# Substitutions in a minibinder against a STAS/SEC14 domain protein

Target, a STAS/SEC14 domain-containing protein from Desulfuromonadales: MSVVFTGTYVEAHSRGEKSLKTAMQLWLEITRVCTEHNCYKVLGIAESTRGMPTLDAVEHQNLFKDLAIDQYYKVAWVELNPEEMTSVRFLETFIRNRGLIHAHLFADVDEARCWLLDESSEQDKNNPTLMPPIDT

Starting binder, 90 residues: NSSSVSAEELIEAIQALLEVLNEADVNDEEERRELQVMKDILKDLIRQLENGGDVDDIAEEFELLLPLIEQQNERLARIYRRLIRRRARQ

Structure prediction before any mutation:
């Protein structure tokens, strides 16, 4: 895993099997970097294998409470493994229904970054959105 | 009352699933643990509905949860398919 402050947001990368231990390590590092740089915009990029998506969801709820991660954090999440999209969509829906953090799931890193930074400069660059609009 | 039809129907569907899950015979410790987590999530969805939660959002979570439950037990898979057929719009 890696967590780096880019100057305008925190970029986190994770790969492989997920466990409570690895999720705790990742989010602990995210909170530390966010606090150090006073920036609570997070772009997470994951290549995941998930064995127990319902347990993962409840563990993240408890994890967010334990680390004081709440709606002050704006999180764009990208899952690169298409086989995991149903599981990650369940997690997103679980999080949204409980108001745990301000998070959205994306399939594309550039779309996630644009949403995260709230860049509405499409008129300046004429870039089409390759993903569904964030706010429609 | 018919404005609560989808909320009321969703609560009934979740309660019916909970009753089946409570009777499920699971021998594996990890599967039993995951089954308990699923029950806890379902109970929480009912509480959200009773507290005026958004029915469409909660229904989406329930629908995403059902295939995950289906993988654990053949009896649960038959119940899941029956519930889907009764509620489905083709």
């Amino acid at each position: 895993m890696s967590v780096v402050f880019t100057g305008t947001y925190v970029e986190a990368h994770s790969r492989g099997e997920k466990s409570l231990k690895t999720a705790m390590q990742l989010w602990l590092e995210i909170t530390r970097v966010c606090t150090e740089h006073n920036c609570y915009k997070v772009l997470g990029i994951a290549e995941s294998t998930r064995g127990m998506p319902t347990l993962d969801a409840v563990e993240h709820q408890n994890l967010f409470k334990d680390l004081a991660i709440d709606q002050y954090y704006k999180v764009a999440w990208v899952e690169l493994n298409p086989e995991e999209m149903t599981s990650v969509r369940f997690l997103e829906t679980f999080i949204r229904n409980r108001g745990l953090i301000h998070a959205h799931l994306f399939a594309d890193v550039d779309e996630a970054r644009c949403w995260l930074l709230d860049e509405s400069s499409e008129q300046d660059k004429n870039n089409p959105t390759l993903m569904p609009p964030i706010d429609t | 009352n018919s404005s609560s039809v989808s909320a009321e129907e969703l609560i009934e569907a979740i309660q019916a699933l909970l009753e089946v899950l409570n009777e499920a015979d699971v021998n594996d410790e990890e599967e039993r643990r995951e089954l308990q987590v699923m029950k806890d999530i379902l109970k929480d969805l009912i509480r959200q509905l009773e507290n005026g939660g958004d029915v469409d959002d909660i229904a989406e979570e329930f629908e995403l949860l059902l295939p995950l439950i289906e993988q654990q037990n053949e009896r649960l898979a038959r119940i899941y398919r029956r519930l889907i057929r009764r509620r489905a719009r083709q």

The site on the target has two main parts. One runs from the loop residues R50, G51 and M52 into a helix bearing P53, T54, L55 and V58. The other is a helical surface bearing T86, S87, R89, F90, T93, F94, R96, N97 and R98. The binder meets them with its helices 2 and 3.

All structures and effects described here are computational predictions, not measurements. Each mutant is made from, and compared with, the reference: the best design so far, initially the starting binder. Substitutions are always in the binder.

## 1. D57P and L68Y

With D57P and L68Y, predicted binding is essentially unchanged, and the reference stays. Both lie in helix 3. Position 57 hydrogen-bonds to target N97 through the backbone, and proline preserves that bond. Y68 keeps leucine's contact with target P53 but trades packing against F90 for a hydrogen bond to S87, possibly an even exchange.

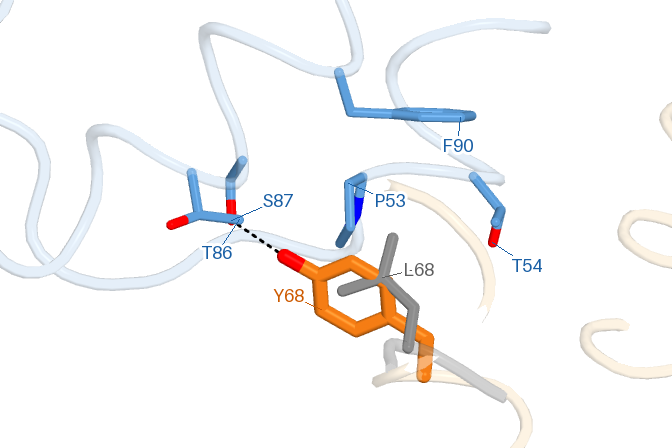
L68Y near target P53, S87 and F90, with the old side chain gray, the new one orange and target residues blue. Only one of the repeated predictions is pictured each time, with dashes for its possible hydrogen bonds; the discussion ignores those that don't recur across predictions.

## 2. D57Y and E61V

D57Y with E61V is expected to give a far weaker binder, with no reliably placed complex. In the reference, binder E61 lies against target F90, T93 and F94, hydrogen-bonds to N97 and forms a salt bridge with R98. Valine cannot make those polar bonds, a likely cost, although the bulky Y57 may contribute.

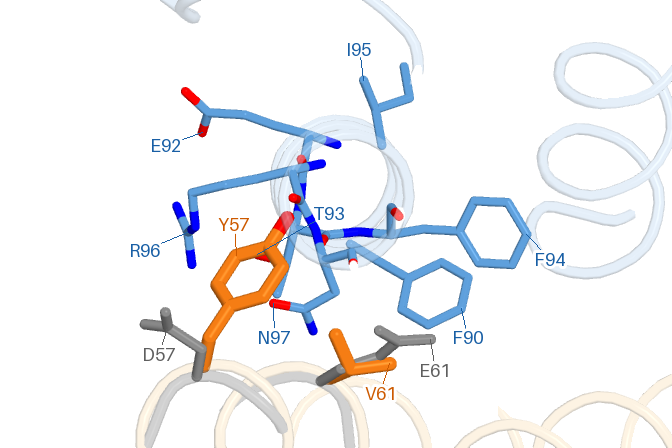
E61V and D57Y overlaid on the reference pose near target T93, F94 and N97.

## 3. V37F and E60T

The pair V37F and E60T is computed to be unfavorable. In helix 2, F37 retains contact with target T54 and L55 and also reaches V58. In helix 3, T60 loses glutamate's salt bridge with target R96 and only grazes T93. Poorer coverage of T93 or an awkward fit of the ring could outweigh the added contact.

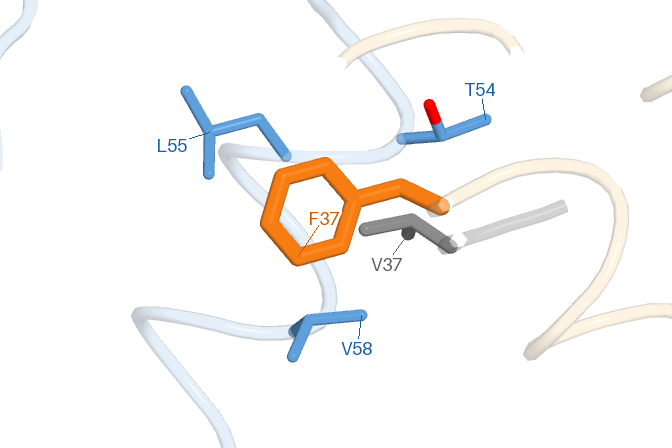
V37F beside target T54, L55 and V58.

## 4. D28S and E60Y

The mutant carrying D28S and E60Y is expected to be a stronger binder and becomes the reference. Loop position 28 makes no lasting target contact with either residue. Y60 gives up the salt bridge to target R96 but stays against T93, so that bridge appears dispensable. The ring may cover T93 better, though an indirect effect of D28S cannot be excluded.

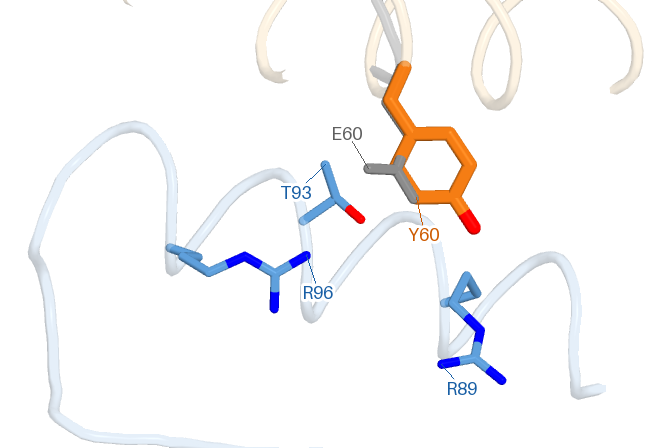
E60Y beside target R89, T93 and R96.

## 5. V37A, I41V and E61D

Together, V37A, I41V and E61D are computed to be strongly unfavorable, and the binding mode becomes uncertain. The first two shrink helix 2 side chains that cover target T54, L55, V58 and F94. Aspartate keeps the charge at 61 but is one carbon shorter, perhaps too short to bond with both target N97 and R98.

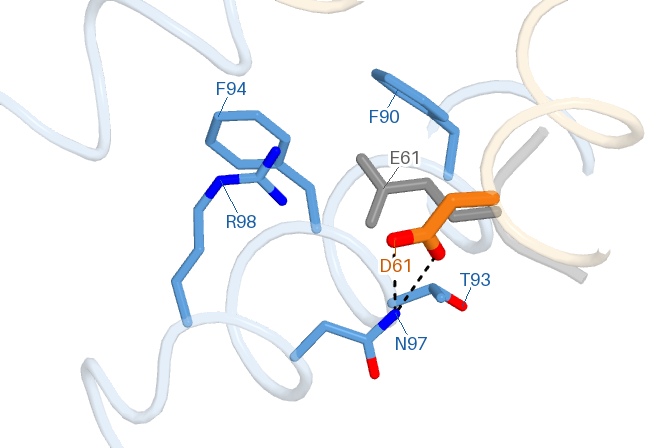
E61D near target F94, N97 and R98.

## 6. E34M, L45N and E61N

A much weaker binder is expected from E34M, L45N and E61N, and no dependable pose emerges. In the reference, helix 2 residues E34 and L45 rest on target M52 and skim R98, respectively. Asparagine at 61 can hydrogen-bond, but lacks the charge to pair with target R98, which may be the larger loss.

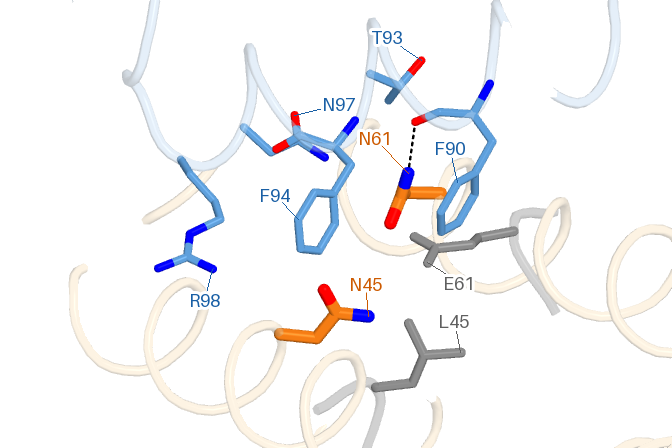
E61N and L45N near target F94, N97 and R98.

## 7. D44Y and L68D

Combining D44Y with L68D is computed to be highly unfavorable, leaving the binder without a credible placement. Y44 cannot reproduce aspartate's salt bridge from helix 2 to target R98. D68 puts a charge where leucine meets the nonpolar target residues P53 and F90. Either could account for the result.

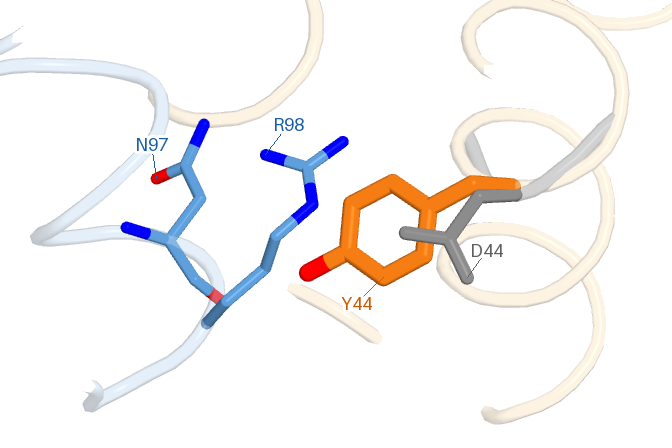
D44Y superimposed on the reference pose beside target N97 and R98.

## 8. I41A and E61Y

I41A plus E61Y is expected to bind far more weakly, and the complex cannot be modelled reliably. Alanine removes most of the side chain that touches target T54, V58 and F94. Tyrosine might suit the nearby target phenylalanines, but it is bulkier than E61 and offers R98 no negative charge.

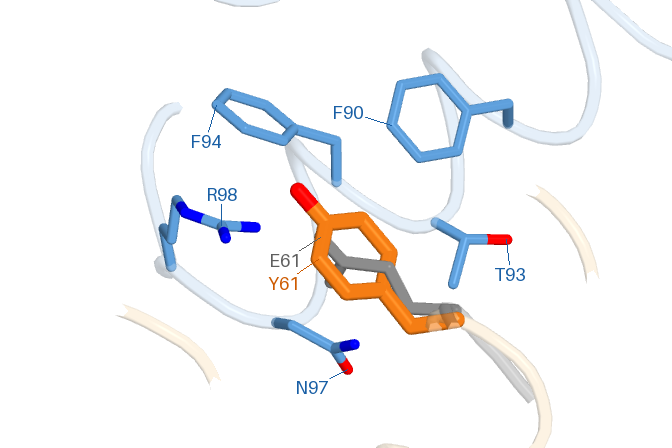
E61Y laid onto the reference pose near target F90, F94 and R98.

## 9. E61A and L65K

The computed effect of E61A with L65K is very unfavorable, and the pose is uncertain. Alanine strips away the polar groups and most of the packing surface of binder E61. One helical turn along, lysine brings a charge to where L65 lies against target F90, probably a poor match for that ring's nonpolar surroundings.

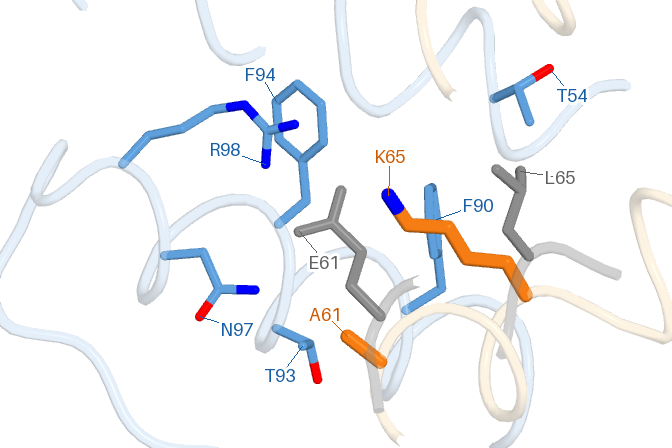
E61A and L65K overlaid on the reference pose near target F90, F94 and R98.

## 10. Y60H, E61K and L68K

With Y60H, E61K and L68K, a far weaker binder is expected, with no trustworthy pose. H60 offers target T93 a smaller ring, K61 presents a like charge to R98, and K68 replaces a nonpolar contact with P53 and F90. Repulsion is plausible, but the effects cannot be separated.

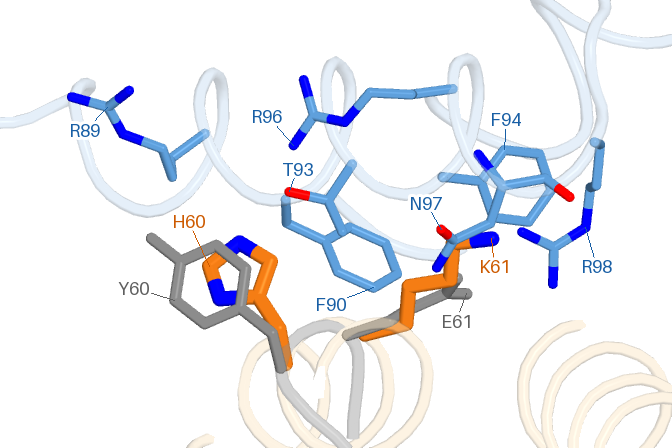
E61K and Y60H placed on the reference pose near target T93, N97 and R98.

## 11. I41V, P67W and Q71R

I41V, P67W and Q71R are together computed to be favorable, and this mutant becomes the reference, retaining D28S and E60Y. V41 still touches target T54 and F94 but no longer reaches V58. Helix 3 positions 67 and 71 previously had no persistent target contact. Now W67 rests against T86, and R71 hydrogen-bonds to S87 despite the like charge of R50 nearby. Binder E30 and M38 also pick up contacts with target M52 and T54, respectively.

The extended interface may explain the gain, and replacing proline may steady the helix, but no substitution is isolated. I41V is tolerated here, suggesting that it was not the main problem in mutant 5.

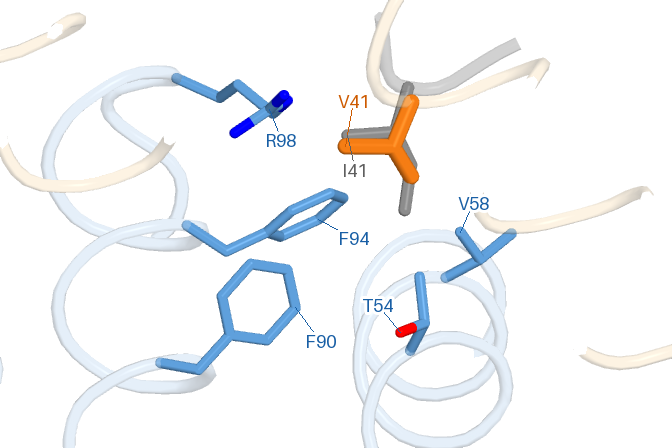
I41V among target T54, V58 and F94.

## 12. L68A and Q72M

L68A with Q72M is expected to make a weaker binder. L68 sits against target P53, T86 and F90, whereas alanine merely brushes T54. Farther along helix 3, M72 loses glutamine's faint contacts with target G51 and P53. Helix 2 contacts change too: binder E30 and E34 leave target M52, E34 meets P53, and V41 leaves T54. An unfilled space at 68 is a likely cause.

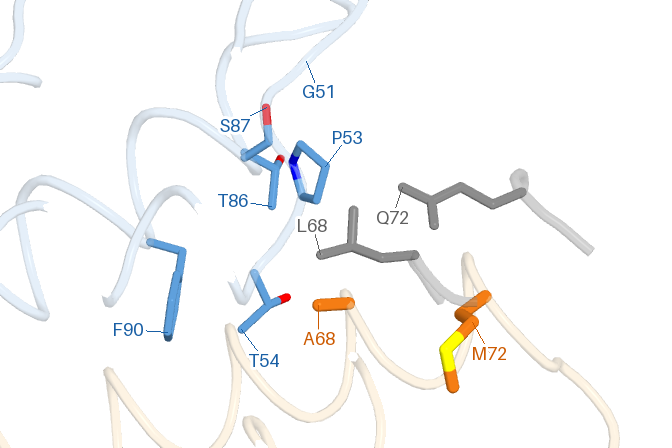
L68A and Q72M near target G51, P53, T86 and F90.

## 13. E34S and E61N

The combination of E34S and E61N is computed to be strongly unfavorable and yields no reliable complex. In this reference, binder E34 both contacts target M52 and hydrogen-bonds to T54, and serine is probably too short to do both. N61 again removes the charge facing target R98.

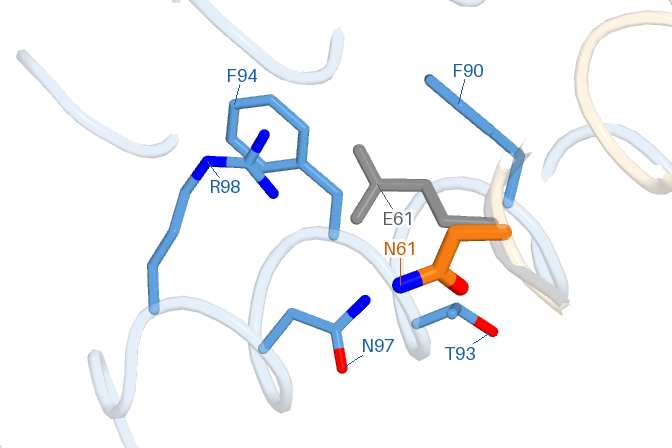
E61N overlaid on the reference pose near target T93, N97 and R98.

## 14. R33L and M38Y

A much weaker binder is expected with R33L and M38Y, both in helix 2. L33 loses arginine's contact with target L55, while Y38 stays against T54. Binder E30 and E34 lose target M52, and V41 exchanges T54 for V58. The larger ring may push the helix out of position, although the lost L55 contact could also matter.

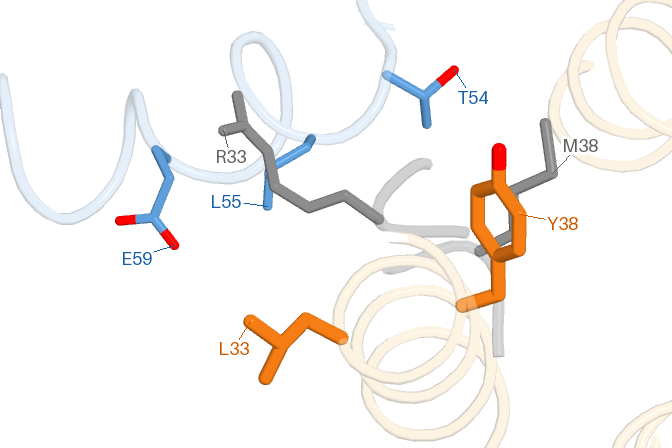
M38Y and R33L near target T54, L55 and E59.

## 15. E61A and L65R

E61A paired with L65R is computed to be highly unfavorable, with the binder's position left unresolved. As in mutant 9, the side chain that bonds to target N97 and R98 is cut back, and a positive charge arrives beside F90. Arginine compensates no more evidently than lysine.

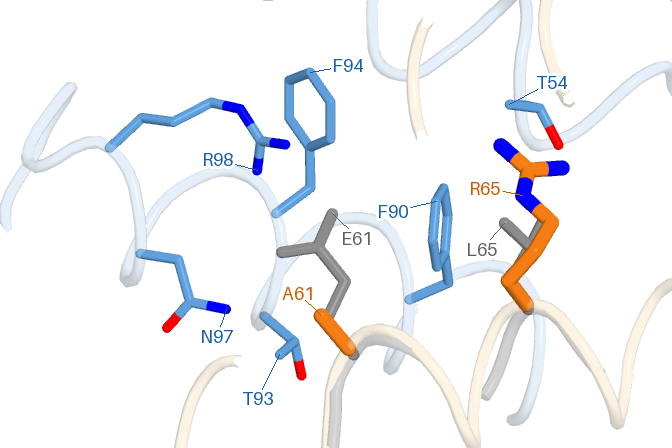
E61A and L65R superimposed on the reference pose near target F90, F94 and R98.

## 16. E34S and E61Q

E34S with E61Q is expected to be a far weaker binder, without a dependable pose. Glutamine nearly matches glutamate in shape, so the missing charge opposite target R98 is a natural suspect. However, S34 also disturbs the contacts with target M52 and T54, so this is not a clean test of charge.

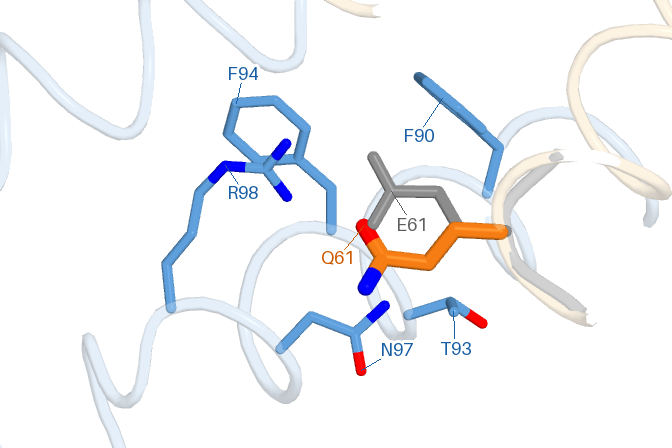
E61Q laid onto the reference pose near target F94, N97 and R98.

## 17. V37I and Q72I

V37I and Q72I are computed to be roughly neutral, so the reference is kept. I37 holds target T54 and L55 but loses V58, and binder V41 loses T54. I72 exchanges slight contacts with target G51 and P53 for a slight one with R50. Position 37 seems to accept a similar branched residue, and 72 appears peripheral.

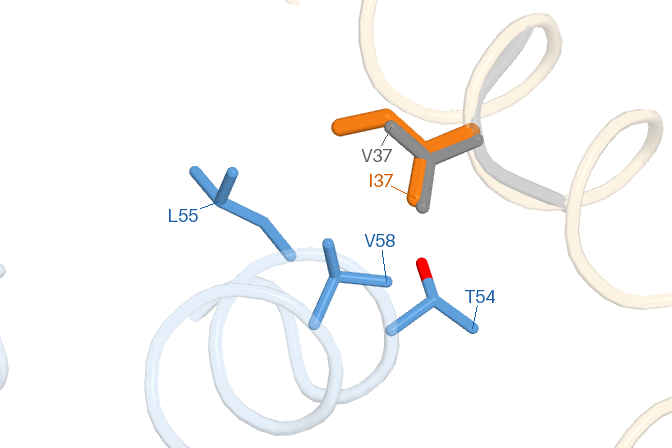
V37I beside target T54, L55 and V58.

## 18. D44Y, Q48E and E61I

The set D44Y, Q48E and E61I is computed to be very unfavorable, and no convincing binding mode is found. Both acids that pair with target R98 are gone. E48 adds an acid in helix 2, but glutamine there only grazes target N97 and R98, so it may be too remote to stand in for them.

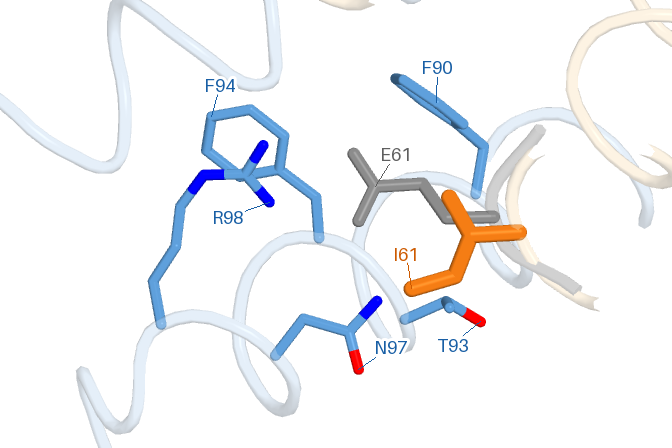
E61I placed on the reference pose near target F94, N97 and R98.

## 19. L65R and Q72E

With L65R and Q72E, the design is expected to bind much more weakly, and its placement is unreliable. Binder E61 is intact this time, and position 72 has only marginal contacts with target G51 and P53. Replacing the leucine against target F90 with a charged residue is therefore the likelier cause.

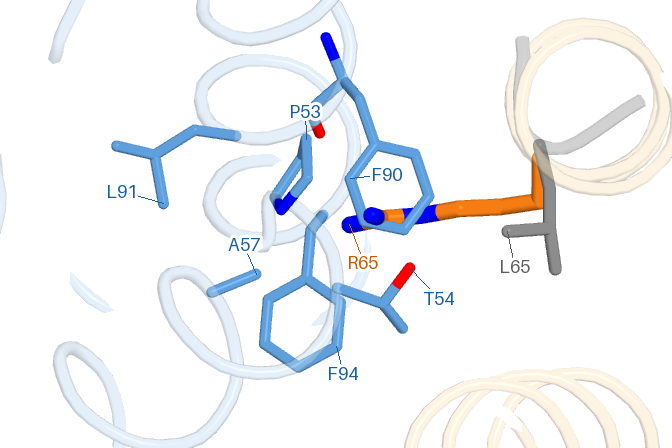
L65R overlaid on the reference pose near target T54, F90 and F94.

## What the target wants

The best design overall is mutant 11, which carries D28S, I41V, E60Y, P67W and Q71R. Its interface is confidently predicted, and it is expected to be a stronger binder than the starting design.

Final sequence: NSSSVSAEELIEAIQALLEVLNEADVNSEEERRELQVMKDVLKDLIRQLENGGDVDDIAYEFELLLWLIERQNERLARIYRRLIRRRARQ

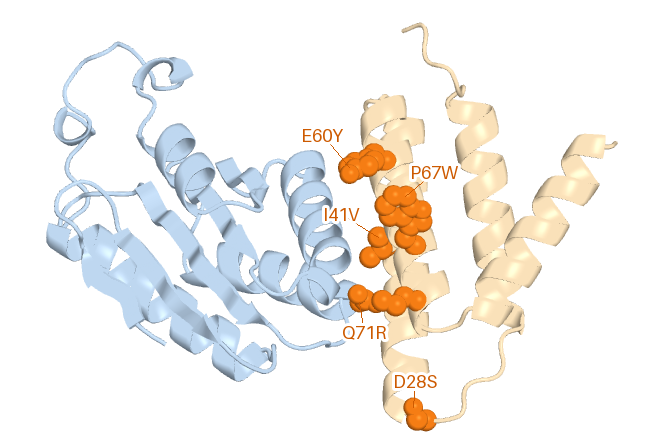
The final complex, with the target pale blue, the binder pale orange and side chains that differ from the start shown as orange spheres.

The predictions favor a nonpolar surface around target F90, supplied by binder L64, L65 and L68, next to acids facing target R98, supplied by D44 and E61. Glutamate seems especially suited to 61 because it combines packing, a hydrogen bond to target N97 and a salt bridge. Every mutant replacing it fares far worse, although each has other substitutions too.

Along helix 2, the predictions favor modest aliphatic residues at 37 and 41, with R33, E34 and M38 retained against target L55, M52 and T54. On helix 3, the favored combination includes aromatics at 60 and 67, against target T93 and T86, and arginine at 71 bonding to S87. The salt bridge to target R96 appears optional.

The changes to avoid, as far as combined substitutions can show, are loss of the acids at 44 and 61, charges at 65 or 68, alanine at 68, and bulky rings at 37 or 38.